# Editing a nanobody against a cupin domain-containing protein

The target is a cupin domain-containing protein.

Target sequence: MHITRLADAKPFDPPGHRGVGPVRLQGGETAPTEGITVALSHYLPGGQAEMAPQPAETVYVVVAGELVVISEGTEETLRLYDSAHFTAGTLRQVTNRTQLPASILVIRPTGG

Starting nanobody, numbered sequentially along the chain: EVQLVESGGGLVQAGGSLRLSCVASGIKVRYNYLAWYRQPPGNERDWVATIFGTTILYADSVKGRFTVSRDNAKNTLYLQMNSLEPEDTATYYCWDELNSIWGQGTLVTVSS

The predicted pose of the binder on its target:
């Protein structure tokens, strides 16, 4: 069992994101995993991840606030505990259109 | 410690070819989400290509001209660039999503 305390979770700065503060919960150098990675991404009001392909199979789970996801010509608002699944290569955009912060878990496979 | 080191940049005439390398340590290129980005002079970094497992994705501007491959024994990611244009002039970077690590970059200059 490996526990990552949130206070020790490393922030990172993915390209194509504005007003978004993600931290790594499981995976990467400080919390190595065999096949699963978990990030926690915080979206400020107006925060956005630009339209971009998902590099791998990806699941989002909303854990605070709400987020608008645009993918494959469809726009959906995800609220607390709503989840979305994306296949590798699927284009998506994510926007916080509200006046409150929003947060998602981002779950992806890793090679290792 | 995760490190990425790019090489193979240089001056090339339009219509020419170059092969860039990204040598990795602390991760395995076979399994990790890796990407190529480029930063034209005075501009932001632009996405070029992504590899994860058997999935390879390309930006529209390089499709058909650039090819990503890897050599797992040498733990190296390659970018084969053909039919180079002056607009391809940039510093090219390798990116590891999981650890949020950039390489130092390698400069490609395409002369007309």

All structures and changes in binding described here are computational predictions rather than experimental observations.

## 1. Tyr33 and Ser100

The first candidate puts leucine in place of the binder's Tyr33 in CDR1 and methionine in place of Ser100 in CDR3, and it scores below the starting design. Tyr33 originally rests on target Pro55, and Ser100 on target Phe12. The edited binder has no reliable pose, and neither edit can be blamed alone. The starting design remains the incumbent, the best so far.

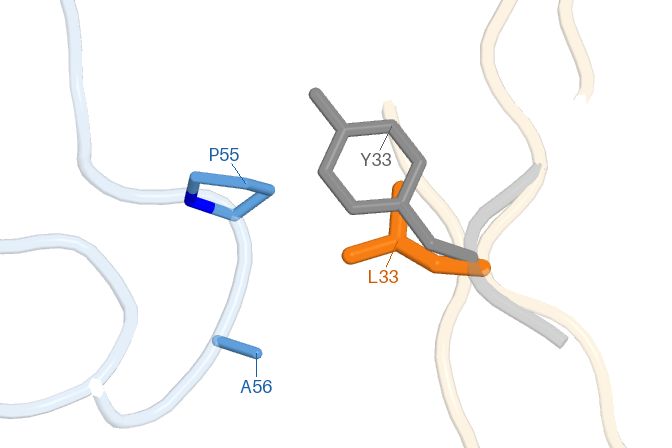
Leucine (orange) in place of Tyr33 (gray), with target Pro55 and Ala56 (blue). Only one of the repeated predictions is pictured each time, with dashes for its possible hydrogen bonds; the text counts only contacts that most of the models share.

## 2. Phe52

Aspartate in place of Phe52 in CDR2 is predicted to be harmful. The phenyl ring lies against target Pro55, Ala56, Pro109 and Thr110, whereas the aspartate candidate cannot be placed with confidence. A small, charged side chain probably suits this largely nonpolar patch poorly. Phe52 stays.

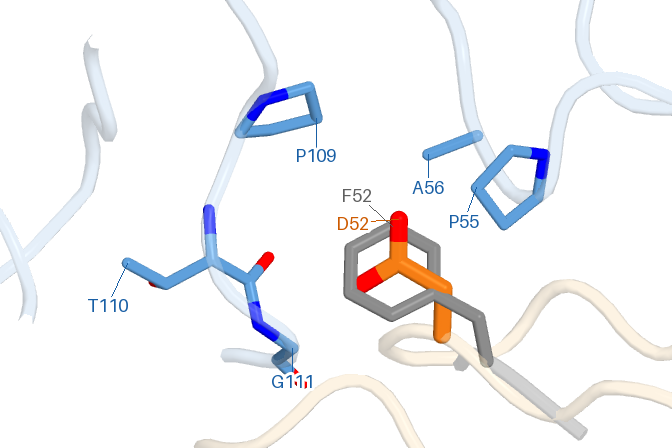
Aspartate in place of Phe52, with target Pro55, Ala56, Pro109 and Thr110.

## 3. Leu98

With serine in place of Leu98 in CDR3, the candidate is expected to be a weaker binder and is dropped. Leucine touches target Gly27, Gly28 and Thr37, and with serine the pose becomes uncertain. Glycines leave the backbone open to close packing, which a short, polar side chain may be unable to supply.

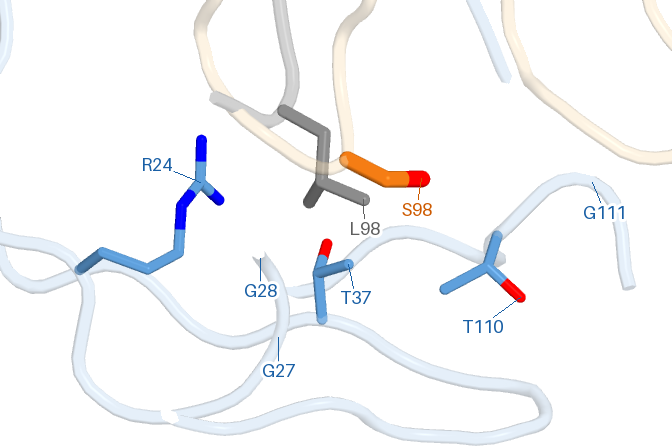
Serine in place of Leu98, with target Arg24, Gly27, Gly28 and Thr37.

## 4. Tyr31

Arginine in place of Tyr31 in CDR1 comes out ahead in the prediction. Tyrosine lies against target Gly111 and shares a backbone-to-backbone hydrogen bond with it. Arginine keeps that bond, rests on target Gly112 and adds a hydrogen bond to the backbone of target Thr33. Its length and hydrogen-bond donors plausibly suit exposed carbonyls.

Elsewhere, binder Tyr33 meets target Pro109, binder Trp95 meets target Pro14, and binder Ser100 bonds to the backbone of target Asp13. Binder Glu97 loses its salt bridge to target Arg24, and binder Leu98 leaves target Gly28. This candidate becomes the incumbent.

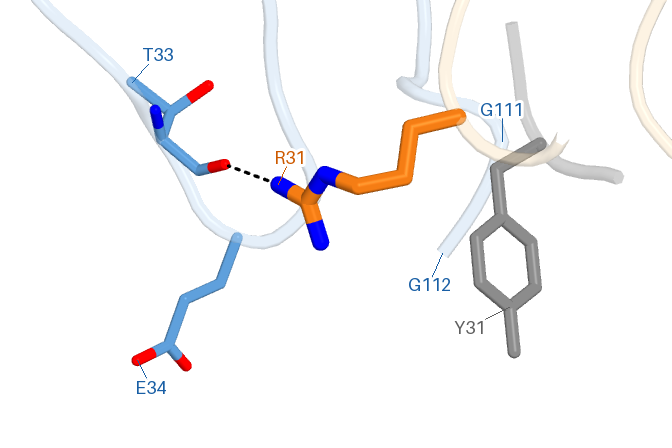
Arginine in place of Tyr31, with target Thr33, Glu34, Gly111 and Gly112.

## 5. Lys28

Leucine in place of Lys28 in CDR1 is predicted to be harmless. Neither side chain keeps a lasting contact with the target, which may be why removing the charge matters little. Binder Asn99 gains packing against target Glu29 without evident benefit, and the incumbent stands.

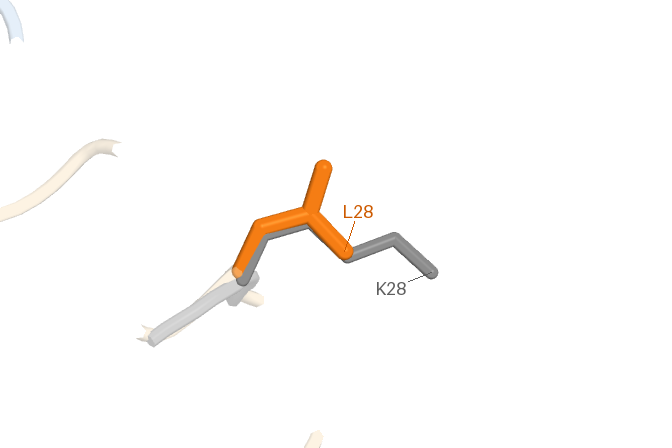
Leucine in place of Lys28, with no target residue near enough to show.

## 6. Ile27

Methionine in place of Ile27 in CDR1 scores about level with the incumbent. Both residues are hydrophobic, and neither engages the target consistently. The hydrogen bond from binder Ser100 to the backbone of target Asp13 disappears at no apparent cost. The edit is not kept.

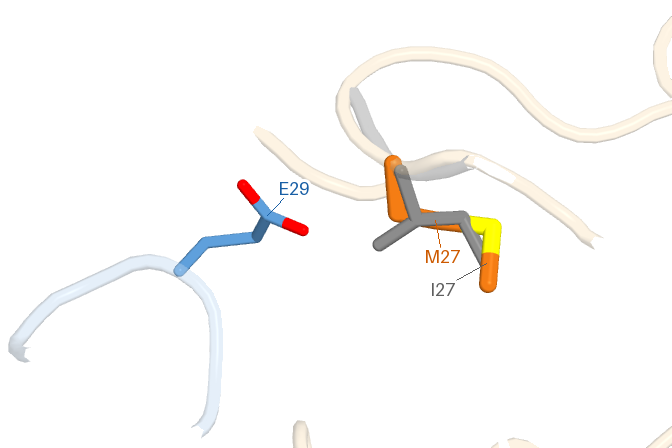
Methionine in place of Ile27, with target Glu29.

## 7. Leu57 and Asn99

This candidate has phenylalanine in place of Leu57 in CDR2 and tyrosine in place of Asn99 in CDR3, and comes out behind in the prediction. In the incumbent, Leu57 touches target Pro53 and Gly89, while Asn99 hydrogen-bonds to the backbone of target Glu29. Either ring might be hard to accommodate, but there is no trustworthy pose to confirm this. Both edits are dropped.

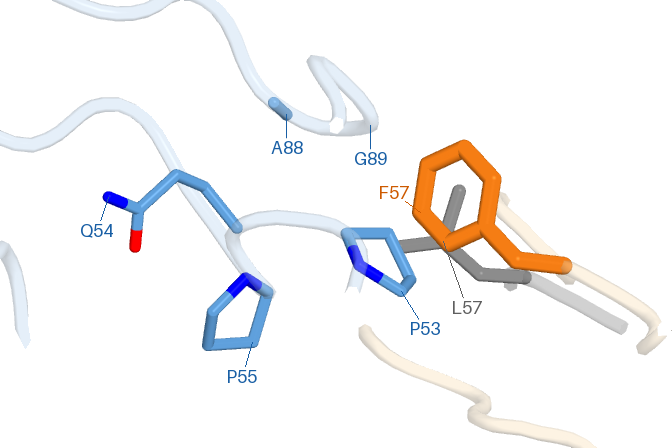
Phenylalanine in place of Leu57, with target Pro53, Gln54, Pro55, Ala88 and Gly89.

## 8. Thr50

Phenylalanine in place of Thr50 in CDR2 scores below the incumbent. Threonine touches target Pro55, and the ring reaches both Pro55 and Pro53. The salt bridge between binder Glu97 and target Arg24 also returns. These apparent gains do not explain the result. Thr50 stays.

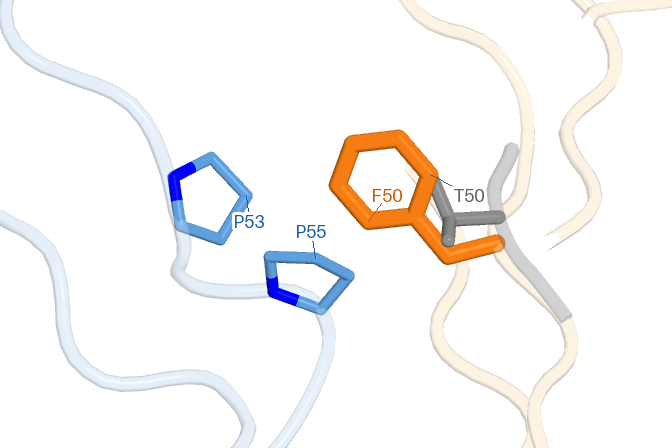
Phenylalanine in place of Thr50, with target Pro53 and Pro55.

## 9. Arg31

Histidine in place of the binder's Arg31 is predicted to be harmful. It preserves the backbone bond with target Gly111 and the packing against Gly112, but loses the bond to target Thr33, suggesting that arginine's reach matters. Binder Glu97 again recovers its salt bridge to target Arg24 without rescuing the candidate. Arg31 is retained.

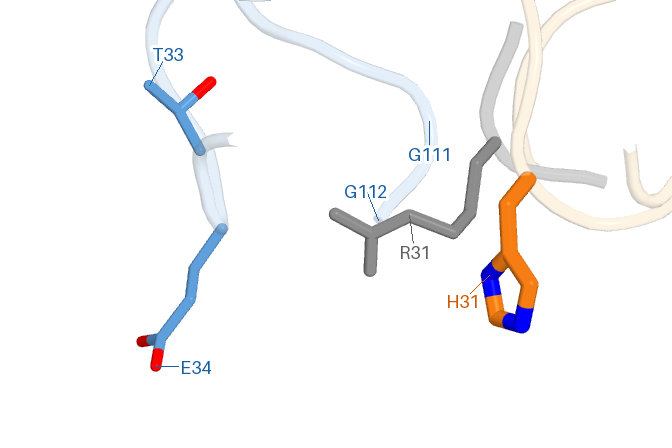
Histidine in place of Arg31, with target Thr33, Glu34, Gly111 and Gly112.

## 10. Phe52 and Leu98

With threonine in place of Phe52 and lysine in place of Leu98, the nanobody is expected to be a far weaker binder. The incumbent's Phe52 covers target Ala56, Pro109, Thr110 and Gly111, and its Leu98 meets target Thr37. The candidate finds no dependable pose and is discarded. Lost hydrophobic packing is a likely cause, though each edit's share is unknown.

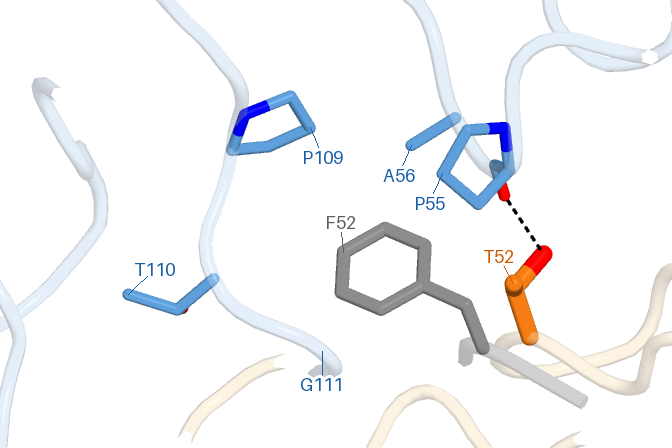
Threonine in place of Phe52, with target Ala56, Pro109, Thr110 and Gly111.

## 11. Tyr33 and Asn99

Proline in place of Tyr33, together with aspartate in place of Asn99, gives a binder that scores above the incumbent. Tyrosine contacts target Pro55, Ala56, Arg108 and Pro109 and bonds to the Pro109 backbone, while proline only grazes Pro55. Aspartate keeps asparagine's bond to the backbone of target Glu29 but brings like charges close.

These local changes do not account for the gain. Elsewhere, binder Arg31 bonds to the backbone of target Gly27 and shifts its packing from Gly112 to Thr110, and binder Thr55 meets target Ala88. Proline may favor a useful CDR1 shape, but neither edit is tested alone. Both are carried forward.

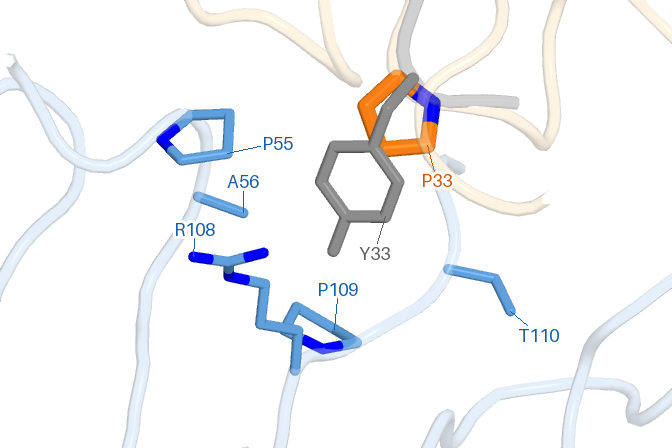
Proline in place of Tyr33, with target Pro55, Ala56, Arg108 and Pro109.

## 12. Asn32

With serine in place of Asn32 in CDR1, the candidate is expected to be a much stronger binder and becomes the incumbent. Neither residue holds a steady contact with the target, so the effect is probably indirect, through the way the loop settles.

Binder Arg30 gains a hydrogen bond to the backbone of target Gly111, the backbone of binder Arg31 bonds to target Thr110, and binder Pro33 now sits against target Pro55. In exchange, Arg31 gives up its bond to target Thr33 and its packing against Thr110, and binder Phe52 leaves target Gly111.

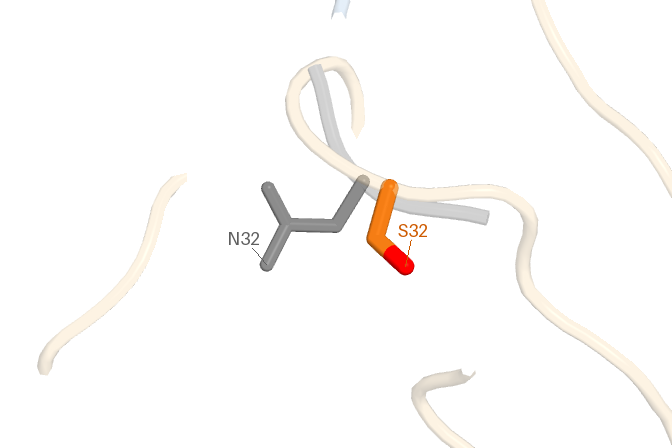
Serine in place of Asn32, with no target residue near enough to show.

## 13. Lys28 and Ile56

Leucine in place of Lys28 in CDR1 and lysine in place of Ile56 in CDR2 come out about even with the incumbent in the prediction. Neither position engages the target steadily, before or after. Binder Leu98 loses packing against target Arg24 with little consequence. Neither edit is adopted.

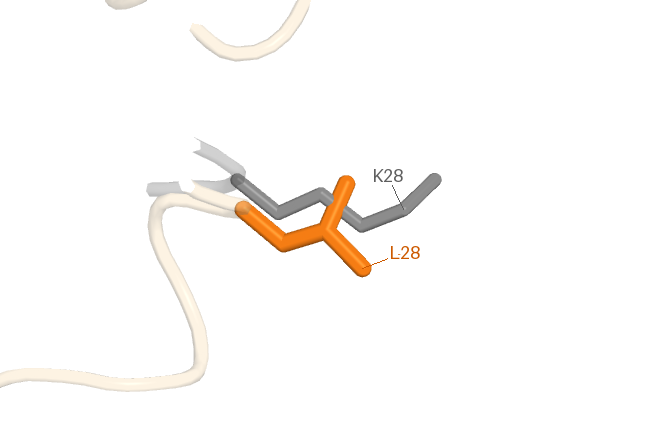
Leucine in place of Lys28, with no target residue within drawing distance.

## 14. Lys28 and Val29

Leucine in place of Lys28 and isoleucine in place of Val29 are together predicted to be harmless. Both CDR1 positions remain without lasting target contacts. Binder Arg30, Arg31 and Asp99 gain contacts with target Gly112, Pro32 and Glu29, respectively, while binder Val2 and Leu98 lose packing against target Glu29 and Arg24. The exchange brings no clear advantage, so the incumbent stands.

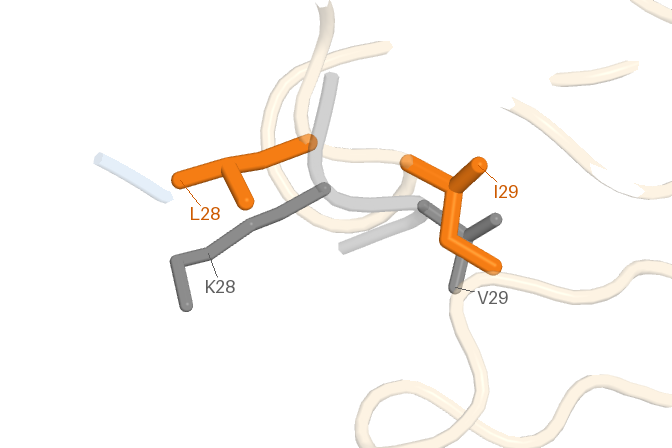
Leucine in place of Lys28 and isoleucine in place of Val29, with no target residue close enough to appear.

## 15. Arg30 and Trp95

A candidate with tyrosine in place of Arg30 in CDR1 and valine in place of Trp95 in CDR3 scores far below the incumbent. Tyrosine only brushes target Gly111, where arginine bonds to the backbone. Valine loses tryptophan's contacts with target Pro14 and Pro15, whose rings are natural partners for a broad aromatic face.

Binder Glu97 also loses its salt bridge to target Arg108. New contacts, including a salt bridge from binder Asp99 to target Arg24, evidently do not compensate. Either edit could be responsible, and both are dropped.

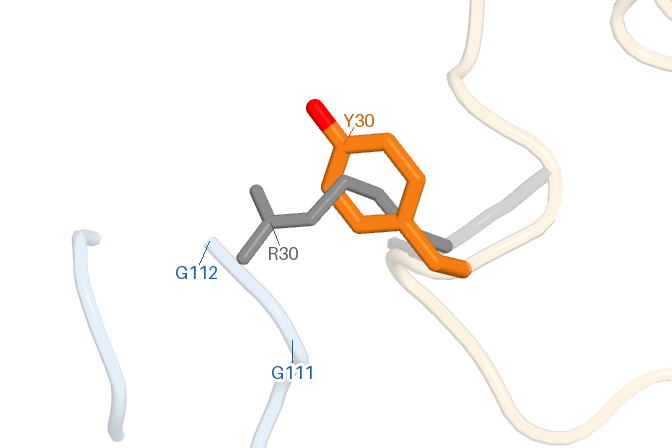
Tyrosine in place of Arg30, with target Gly111 and Gly112.

## 16. Phe52

Tyrosine in place of the binder's Phe52 is predicted to be very harmful. The ring keeps its contacts with target Ala56, Pro109 and Thr110, adds Pro55 and Gly111, and the residue bonds to the Pro109 backbone. However, binder Arg30 loses its hydrogen bond to target Gly111, and binder Arg31 loses those to target Gly27 and Thr110. Making room for the hydroxyl may disturb CDR1 at a cost exceeding the local gain. Phe52 stays.

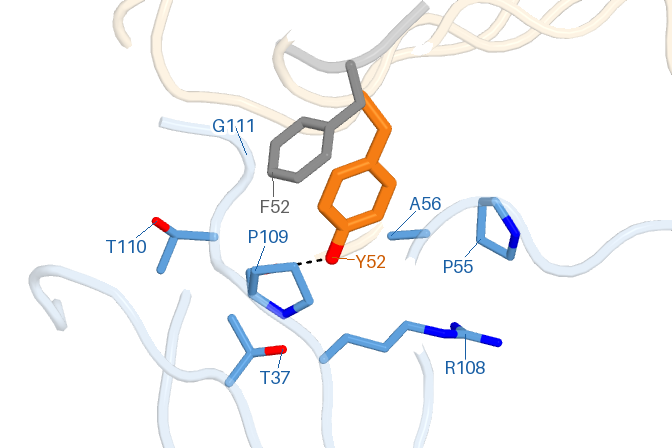
Tyrosine in place of Phe52, with target Pro55, Ala56, Pro109, Thr110 and Gly111.

## 17. Arg31 and Leu98

With glutamine in place of Arg31 and serine in place of Leu98, the binder comes out far behind in the prediction. The incumbent's Arg31 bonds to target Gly27, Gly28, Thr110 and Gly111. Its Leu98 lies against target Arg24 and Thr37 and bonds to Arg24 through its own backbone. The candidate cannot be reliably positioned and is set aside. Serine alone is unfavorable in candidate 3, so glutamine's contribution is unclear.

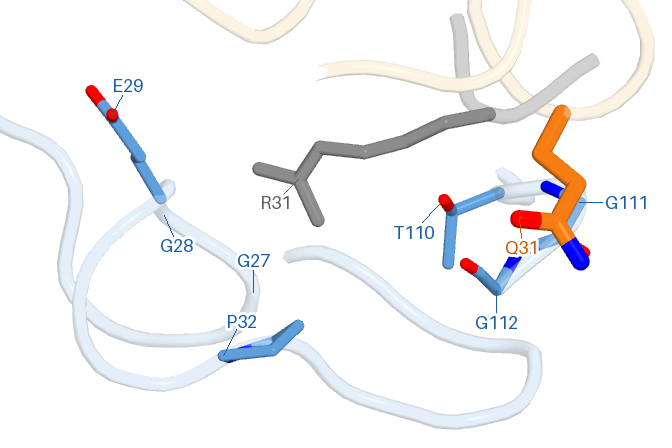
Glutamine in place of Arg31, overlaid on the incumbent's pose, with target Gly27, Gly28, Thr110, Gly111 and Gly112.

## 18. Leu57 and Leu98

Valine in place of Leu57 and phenylalanine in place of Leu98 yield a candidate expected to be a much weaker binder. Valine preserves the contact with target Gly89. Phenylalanine keeps target Thr37 and the backbone bond to Arg24, but trades packing against Arg24 for Arg108, Pro109 and Thr110.

As in candidate 16, binder Arg30 and Arg31 lose their bonds to target Gly111 and Thr110. Extra bulk near this stretch may displace CDR1, although the edits are not separated. Neither is kept.

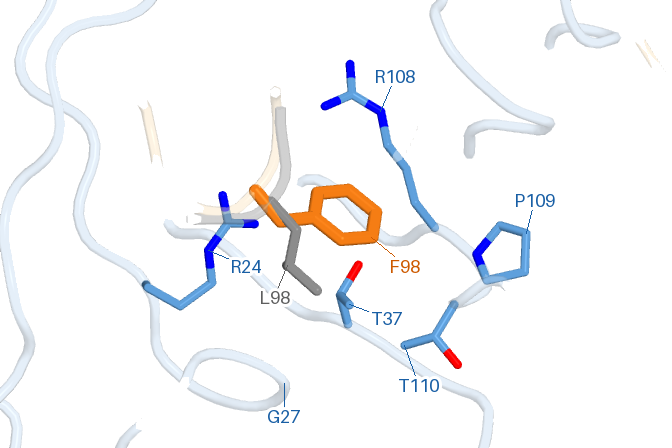
Phenylalanine in place of Leu98, with target Arg24, Thr37, Arg108, Pro109 and Thr110.

## 19. Trp95

Aspartate in place of the binder's Trp95 scores far below the incumbent and is not adopted. Tryptophan covers target Pro14 and Pro15, and with aspartate no convincing pose emerges. Taken with the valine in candidate 15, this suggests that the prolines need a large aromatic surface.

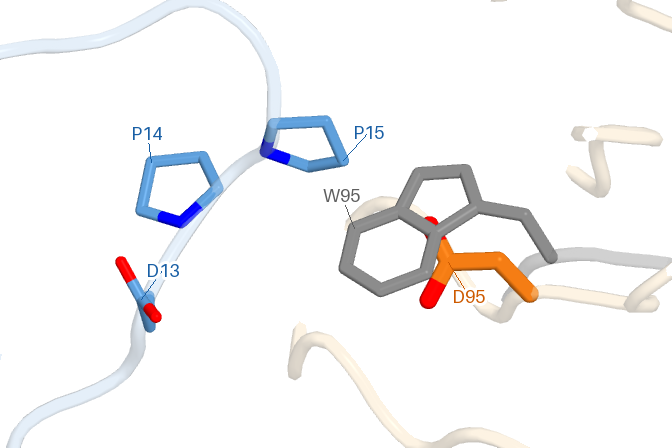
Aspartate in place of Trp95, with target Asp13, Pro14 and Pro15.

## The resulting design

Candidate 12 is the best overall and is expected to be a far stronger binder than the starting nanobody. It carries arginine in place of Tyr31, serine in place of Asn32, proline in place of Tyr33 and aspartate in place of Asn99, and its interface is modelled with confidence.

Final sequence: EVQLVESGGGLVQAGGSLRLSCVASGIKVRRSPLAWYRQPPGNERDWVATIFGTTILYADSVKGRFTVSRDNAKNTLYLQMNSLEPEDTATYYCWDELDSIWGQGTLVTVSS

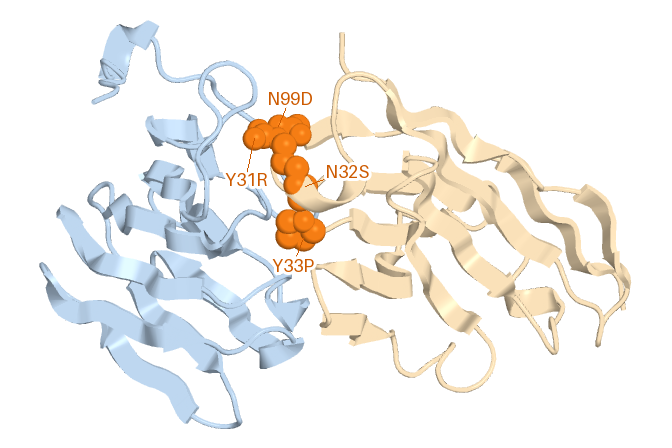
The final complex, with the target pale blue, the binder pale orange and side chains that differ from the start as orange spheres.

## What this target wants from a binder

The predictions favor a CDR1 that hydrogen-bonds to exposed target backbone. Binder Arg30 reaches target Gly111, while binder Arg31 links target Gly27 and Gly28 with Thr110 and Gly111. Serine at binder position 32 appears to support this arrangement indirectly. Binder Pro33 and Asp99 are supported only as a pair.

They also favor well-fitted nonpolar side chains: binder Trp95 over target Pro14 and Pro15, binder Phe52 against target Ala56, Pro109 and Thr110, and binder Leu98 against target Arg24 and Thr37. Binder Thr50 and Leu57 meet target Pro55 and Gly89. The model also places framework Tyr37 and Trp102 on target Pro15, framework Trp47 on target Pro53, and binder Glu97 in a salt bridge with target Arg108, though no edit tests these residues.

The predictions argue against small or charged replacements at binder positions 52, 95 and 98, a hydroxyl on the ring at 52, and a bulky ring at 50 or, less certainly, at 98. The edits tried at binder positions 27, 28, 29 and 56 make little difference. Added contacts do not by themselves improve predicted binding, particularly when they come at the expense of the CDR1 hydrogen bonds.